Mutating a nanobody against a maltose/galactoside acetyltransferase domain

The starting design is a 123-residue nanobody that rests all three of its binding loops, the CDRs, on a maltose/galactoside acetyltransferase domain-containing protein. Every structure and binding effect here is a model's prediction, not an experimental finding.

Target sequence: MELEEFLDYLNSGKPVEGNSEYLEYMNELSQEAMKITVELNNAYHEPAEVREYFAKLTGKKIDESFCLFPPFYTDCGKNITIGKNVFINSGCRFQDQGGVFIGDNALIGHNLVLATLNHDFSGTNRNTLLPAPIIIKTNVWIGANVTVLPGVTIGENAVVGAGAVVTKDVPANAVVAGVPARIIKTIKS

Starting nanobody: QVQLVESGGGLVQAGGSLRLSCAASGFTDSIKIMGWYRQAPGKEREFVAAINITLDKTYYADSVKGRFTISRDNAKNTVYLQMNSLKPEDTAVYYCAVSALLYDPRSPLSLYWGQGTQVTVSS

The two are predicted to dock like this:
Amino acid sequence: MELEEFLDYLNSGKPVEGNSEYLEYMNELSQEAMKITVELNNAYHEPAEVREYFAKLTGKKIDESFCLFPPFYTDCGKNITIGKNVFINSGCRFQDQGGVFIGDNALIGHNLVLATLNHDFSGTNRNTLLPAPIIIKTNVWIGANVTVLPGVTIGENAVVGAGAVVTKDVPANAVVAGVPARIIKTIKS
Amino acid sequence: QVQLVESGGGLVQAGGSLRLSCAASGFTDSIKIMGWYRQAPGKEREFVAAINITLDKTYYADSVKGRFTISRDNAKNTVYLQMNSLKPEDTAVYYCAVSALLYDPRSPLSLYWGQGTQVTVSS
């Protein structure tokens, strides 16, 4: 299976059935990602080297303004797209098979979890995966220890308070906090 | 109340065209992916087409590439399927599907389905 075919399948929103060739390929990509993240995470690297590891992990050109503090973890890497002037603090974990899209100037705190796959709630179909993308728009600030669920869009200039669980879209210019996250104020321009 | 309402099905001769529409209502969060599946008598439901709204990108089953076009109206949460050069093999019930991943303790489903519209292609 080719990478493009796999990503098109996931990005189409089709369920990934248990024992499918797509699930097998997904597991292979996860193994390849772990080989890369072990090297990234278990020795000191200069900032330019960190960008090179991230480019290898994503298979995409990475802007020189990108900064990441290891450790970083991903279940794939190949469905991550990032903009310019993005900062990712240490301990972040992206389950990106369903698509992770991060806009320009995003500031991402420690230990962010992005989940883009759900398991089917049916007890008889629990092994089926349901992909949905996470979009983090321009100029978003995410605090430490946040979890974002599949299919969530975080709008431009939004702020997510530390420890929040984001289960629904966050409007542009909103400040959200809590479990589940709720709007606590709006940022005036 | 989440609703998906399909329309535009019917009987058409081989080589003809139909346009299906699906209007989505009751969704409080942004819809991320809209699409079409179909089920022929005695067969499993199969994927036809989808649009990923985030990527502004369309996806098609190999059997319909070049003949079917999916599109949407951004303002109305409505998806369309233009079906050209129809074949008897395209005969099926066509289902609208919407991926709107909502956390709701009463309805944790991540994929919503319409009731379906019949398309029959005569030879």

Numbering runs sequentially along each chain rather than following an antibody scheme. In CDR1, Lys32 forms a salt bridge with target Asp169 and a hydrogen bond to the backbone of target Gly151, while Ile33 rests on target Ser12. CDR2 covers the target's Asp8, Asn11, Ser12, Phe101 and Ile135. Framework Phe47 meets target Lys14, and Pro108 in CDR3 meets target Phe121. Each mutant is built on the working design, the best so far, and compared with it.

Problem: Does D29E compromise recognition of the target?

Solution: No, predicted recognition is about the same. Asp29 in CDR1 only grazes target Asp169. The longer glutamate reaches target Lys168 and hydrogen bonds to the Asp169 backbone, but it also brings two negative charges together, which may cancel the gain. The starting design stays.

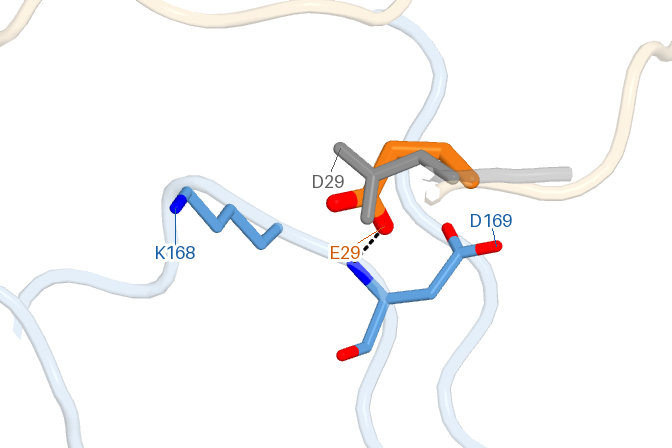
D29E beside target Lys168 and Asp169, with the old side chain gray, the new one orange and target residues blue. These views use one predicted model apiece and draw its polar contacts as dashes; the description keeps to bonds found in a majority of the models.

Problem: Should I expect I33M+P108M to leave binding intact, or change it?

Solution: Change it, for the worse, the model predicts. Ile33 in CDR1 and Pro108 in CDR3 lie against target Ser12 and Phe121, respectively. With flexible methionines replacing these compact residues, no reliable pose emerges, and neither mutation can be blamed alone.

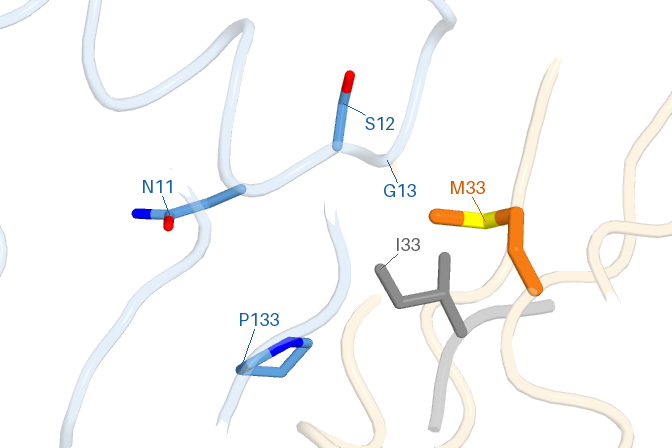
I33M near target Asn11, Ser12, Gly13 and Pro133.

Problem: After K32Y+L101A, how well does this binder bind?

Solution: Probably less well, as modelled, and its placement becomes uncertain. Tyrosine cannot reproduce the salt bridge from Lys32 to target Asp169, and alanine shortens a CDR3 leucine that brushes target Pro150, Gly151 and Thr167. Either loss could matter.

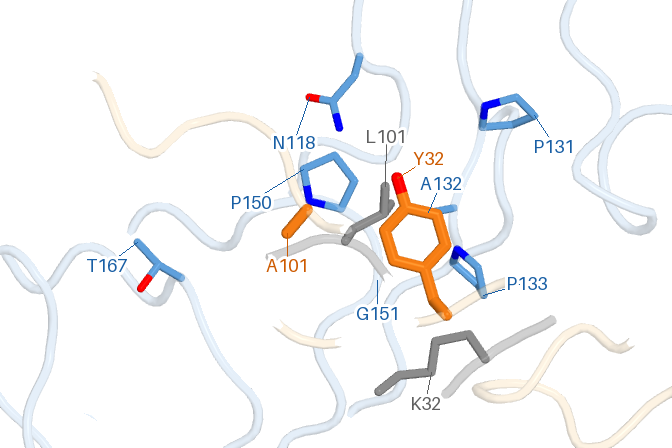
K32Y+L101A among target Pro133, Pro150, Gly151 and Thr167.

Problem: Should I expect S30R to boost binding?

Solution: No, a decline is predicted. Ser30 in CDR1 has no lasting target contact, and the arginine mutant has no dependable pose, so contacts leave this result unexplained.

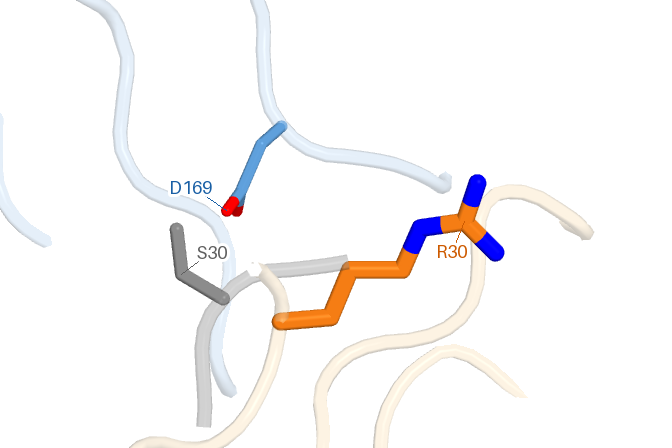
S30R laid onto the earlier pose, near target Asp169.

Problem: Rank S110Y against the working design: which binds more strongly?

Solution: The working design, by a wide predicted margin. Ser110 in CDR3 just reaches target Leu130. With tyrosine the model cannot place the nanobody confidently, perhaps because the ring needs more room than this spot offers.

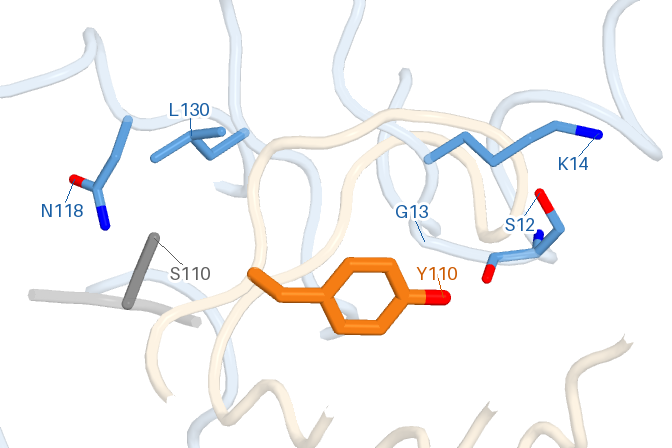
S110Y laid onto the earlier pose, near target Lys14, Asn118 and Leu130.

Problem: Does D29E+S99I compromise recognition of the target?

Solution: No, predicted recognition improves. Glu29 now forms a salt bridge with target Lys168. In CDR3, where Ser99 had no steady partner, isoleucine lies against target Gly13, and Leu109 gains contact with target Asn118. Glycine leaves its backbone exposed for a nonpolar side chain to cover. Since D29E alone changed little, S99I or the pairing probably matters. Both mutations enter the working design.

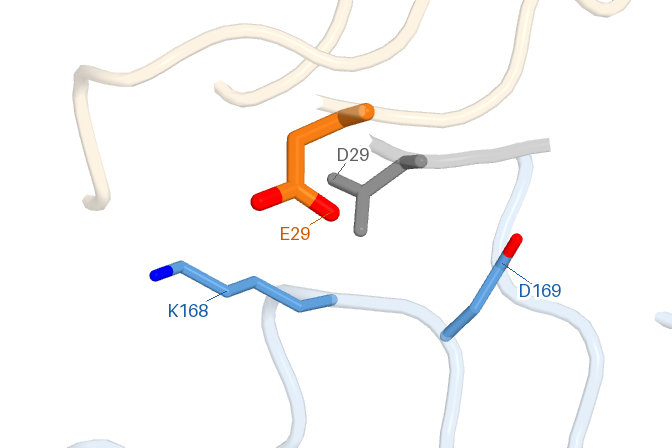
D29E beside target Lys168 and Asp169.

Problem: Should I expect I33N to leave binding intact, or change it?

Solution: Change it, for the worse, according to the prediction. Polar asparagine replaces the isoleucine resting on target Ser12, and the pose becomes uncertain. This version of the nanobody may depend on that nonpolar contact.

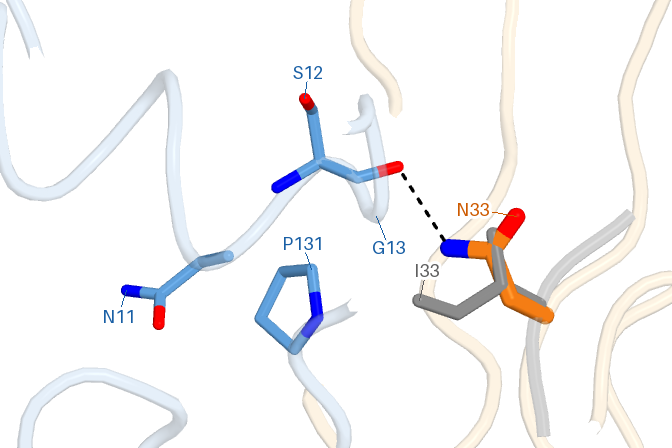
I33N near target Asn11, Ser12, Gly13 and Pro131.

Problem: After L55I, how well does this binder bind?

Solution: Probably about as well as before, in the model. Both isomers touch target Asn11 and Phe101 from CDR2, suggesting that this patch accepts either branching pattern. Leu55 stays.

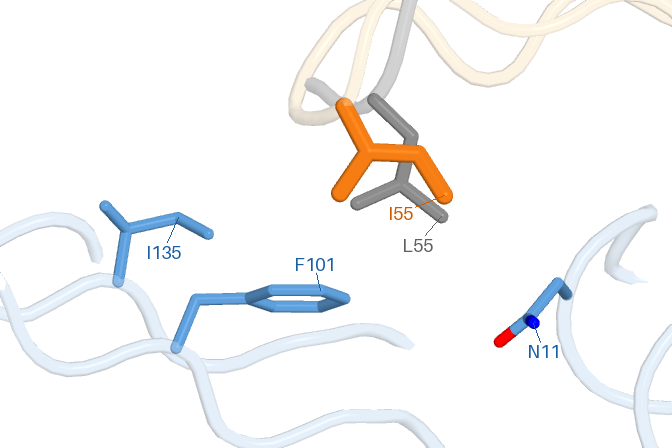
L55I with target Asn11, Phe101 and Ile135.

Problem: Should I expect T54S to boost binding?

Solution: Yes, a boost is predicted. Serine keeps threonine's contacts with target Pro133 and Ile135. Elsewhere, Ile33 gains target Gly13 and Pro108 gains target Asn118, although Glu29 loses its salt bridge. Removing a methyl group from CDR2 may let the loops settle more comfortably. T54S is carried forward.

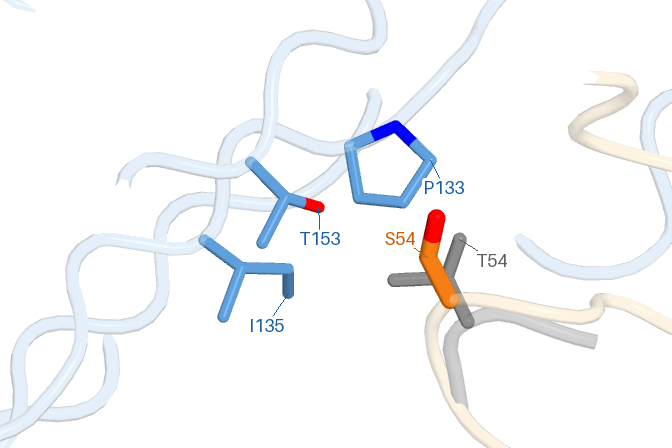
T54S with target Pro133, Ile135 and Thr153.

Problem: Rank S54W+S107M against the working design: which binds more strongly?

Solution: The working design is predicted to bind far more strongly. Tryptophan adds contacts with target Gly99 and Phe101, but the pose shifts, and Ile33, Leu55 and Pro108 each lose a contact. In CDR3, methionine gives up Ser107's hydrogen bond to target Asn118 and its contact with target Phe121. Crowding and the lost bond are both plausible causes.

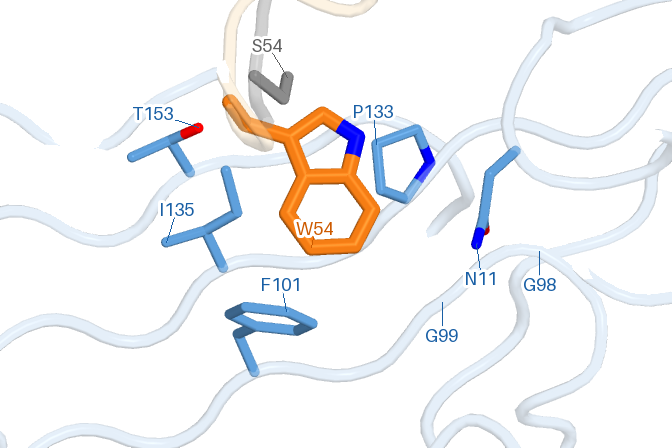
S54W among target Gly99, Phe101, Pro133 and Ile135.

Problem: Does I33M compromise recognition of the target?

Solution: Yes, predicted recognition is badly compromised. Methionine keeps isoleucine's contact with target Gly13 but loses Ser12, and the binder's Leu55 comes away from target Pro133. The longer, unbranched chain seems a poor fit here.

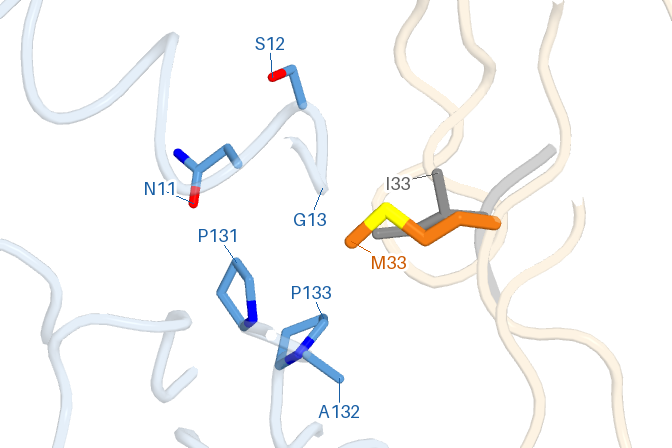
I33M near target Ser12, Gly13 and Pro133.

Problem: Should I expect Y103D to leave binding intact, or change it?

Solution: Change it, for the better, the model predicts. Tyr103 in CDR3 leans on target Pro180. Aspartate instead hydrogen bonds to target Thr167, touches Lys168 and forms a salt bridge with Arg182. The binder's Pro105 also gains Thr167, while Ile33 loses target Ser12. A small acid appears well matched to this polar, positively charged patch, and Y103D joins the working design.

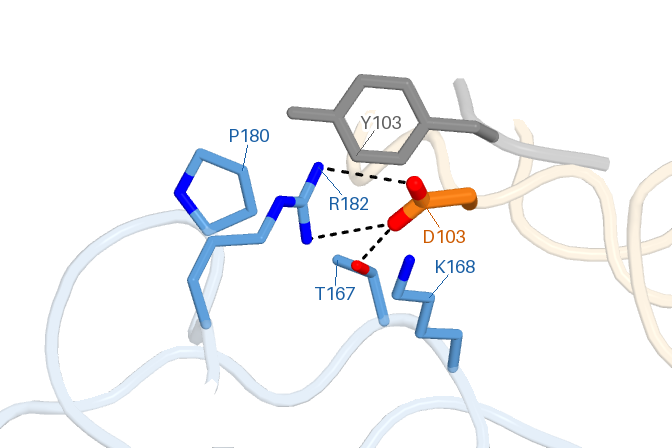
Y103D with target Thr167, Lys168, Pro180 and Arg182.

Problem: After E29Q+D103F, how well does this binder bind?

Solution: Probably far less well, as modelled. Glutamine grazes target Lys168 just as glutamate did. Phenylalanine still touches Lys168 but cannot make the bonds to target Thr167 and Arg182, and Ile33, Pro105 and Pro108 lose contacts too. That fits a preference for aspartate at 103, though E29Q may contribute.

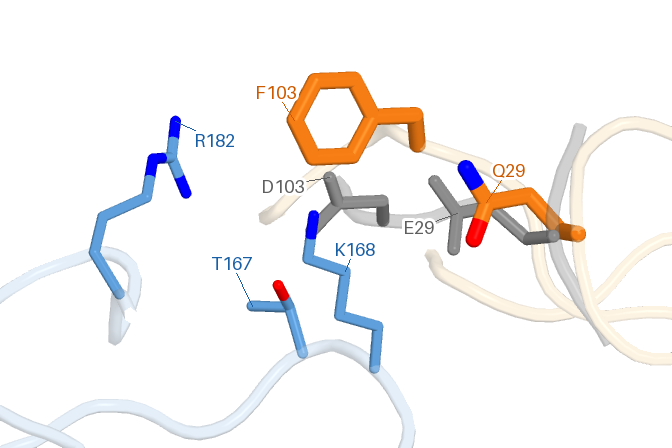
E29Q+D103F near target Thr167, Lys168 and Arg182.

Problem: Should I expect R106D+S107P to boost binding?

Solution: No, the model expects a decline. Neither arginine nor aspartate at 106 holds the target, and proline loses Ser107's faint contact with target Asn118. Glu29 regains its salt bridge, but nearby Asp103 loses its hydrogen bond to target Thr167 and Leu101 leaves target Lys168. The pair may be reshaping CDR3.

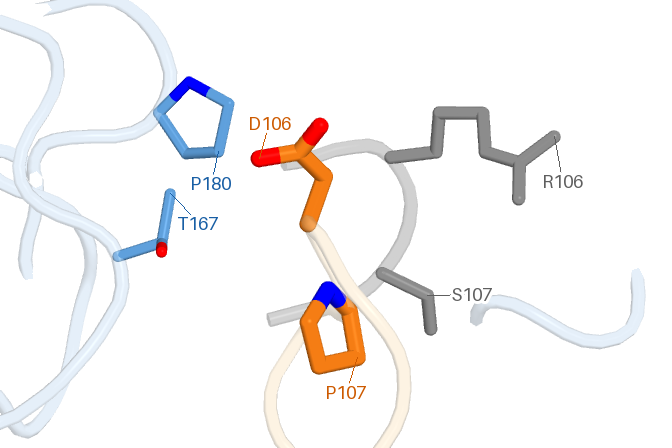
R106D+S107P near target Thr167 and Pro180, with the old binder laid onto the new pose.

Problem: Rank S107P against the working design: which binds more strongly?

Solution: The working design is predicted to be stronger. Proline trades serine's light touch on target Asn118 for contact with Phe121, and Glu29 again pairs with target Lys168. However, Asp103 loses target Thr167, Lys168 and Arg182. Proline restricts the backbone, which plausibly pulls that aspartate out of position.

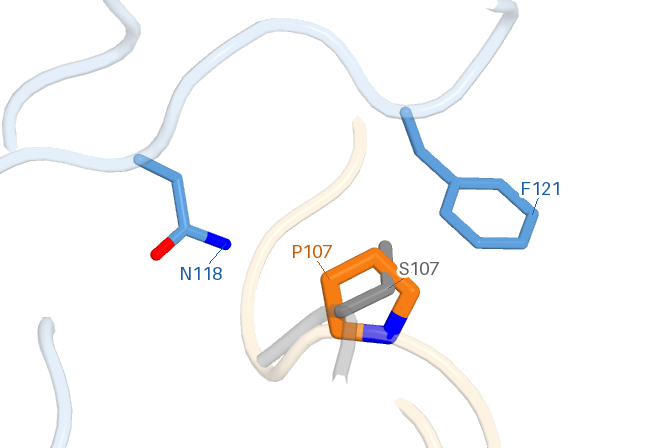
S107P with target Asn118 and Phe121.

Problem: Does S110I compromise recognition of the target?

Solution: Yes, recognition is predicted to suffer. Serine skims target Leu130, while isoleucine makes no steady contact despite being more hydrophobic. Contacts explain little here, but the tyrosine result also suggests that position 110 prefers a small residue.

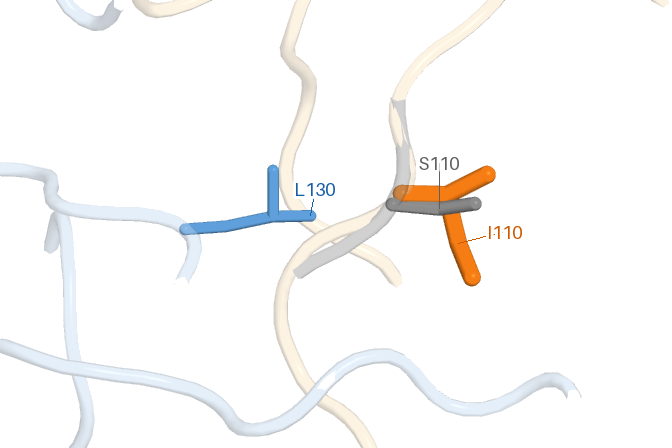
S110I near target Leu130.

Problem: Should I expect I33N to leave binding intact, or change it, in the current working design?

Solution: Leave it intact, the model suggests. Asparagine exchanges isoleucine's contact with target Gly13 for a hydrogen bond to the backbone of target Ser12. The same mutation fared worse before T54S and Y103D, so its effect appears to depend on the rest of the interface. Ile33 stays.

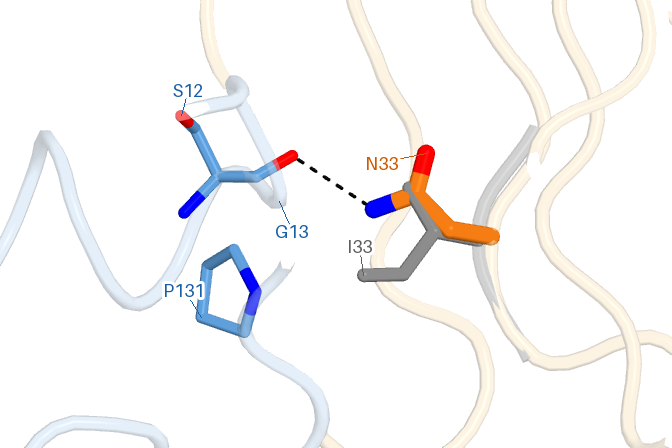
I33N with target Ser12, Gly13 and Pro131.

The best design overall carries D29E+T54S+S99I+Y103D. It is predicted to bind far better than the starting nanobody, with a confidently modelled interface.

Final nanobody: QVQLVESGGGLVQAGGSLRLSCAASGFTESIKIMGWYRQAPGKEREFVAAINISLDKTYYADSVKGRFTISRDNAKNTVYLQMNSLKPEDTAVYYCAVIALLDDPRSPLSLYWGQGTQVTVSS

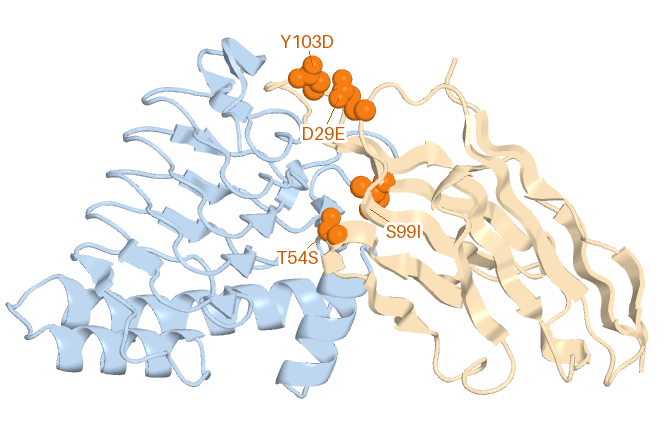
The final complex, with the target pale blue, the binder pale orange and side chains that differ from the start as orange spheres.

The predictions favor a binder that matches the target's charged patch with Asp103, facing target Thr167, Lys168 and Arg182, and with Lys32, facing target Asp169 and the Gly151 backbone. Ser30 adds a hydrogen bond to the same target aspartate. The salt bridge from Glu29 comes and goes, and looks dispensable.

Around the target's Asp8 to Lys14, the modelled interface relies on the binder's Ile33, Phe47, Tyr59 and Ile99 for packing and Asn52 for a backbone hydrogen bond. The predictions favor serine over threonine at 54, beside target Ile135, and accept leucine or isoleucine at 55, against target Phe101. In CDR3, nonpolar Pro108, Leu109 and Leu111 together cover target Asn118, Leu130 and Pro150.

The predictions argue against arginine at 30, methionine at 33, proline at 107 and bulky residues at 110, and they prefer aspartate to an aromatic ring at 103. Mutations that enlarge a side chain or stiffen CDR3 deserve particular care, because a new local contact can come with losses elsewhere in the interface.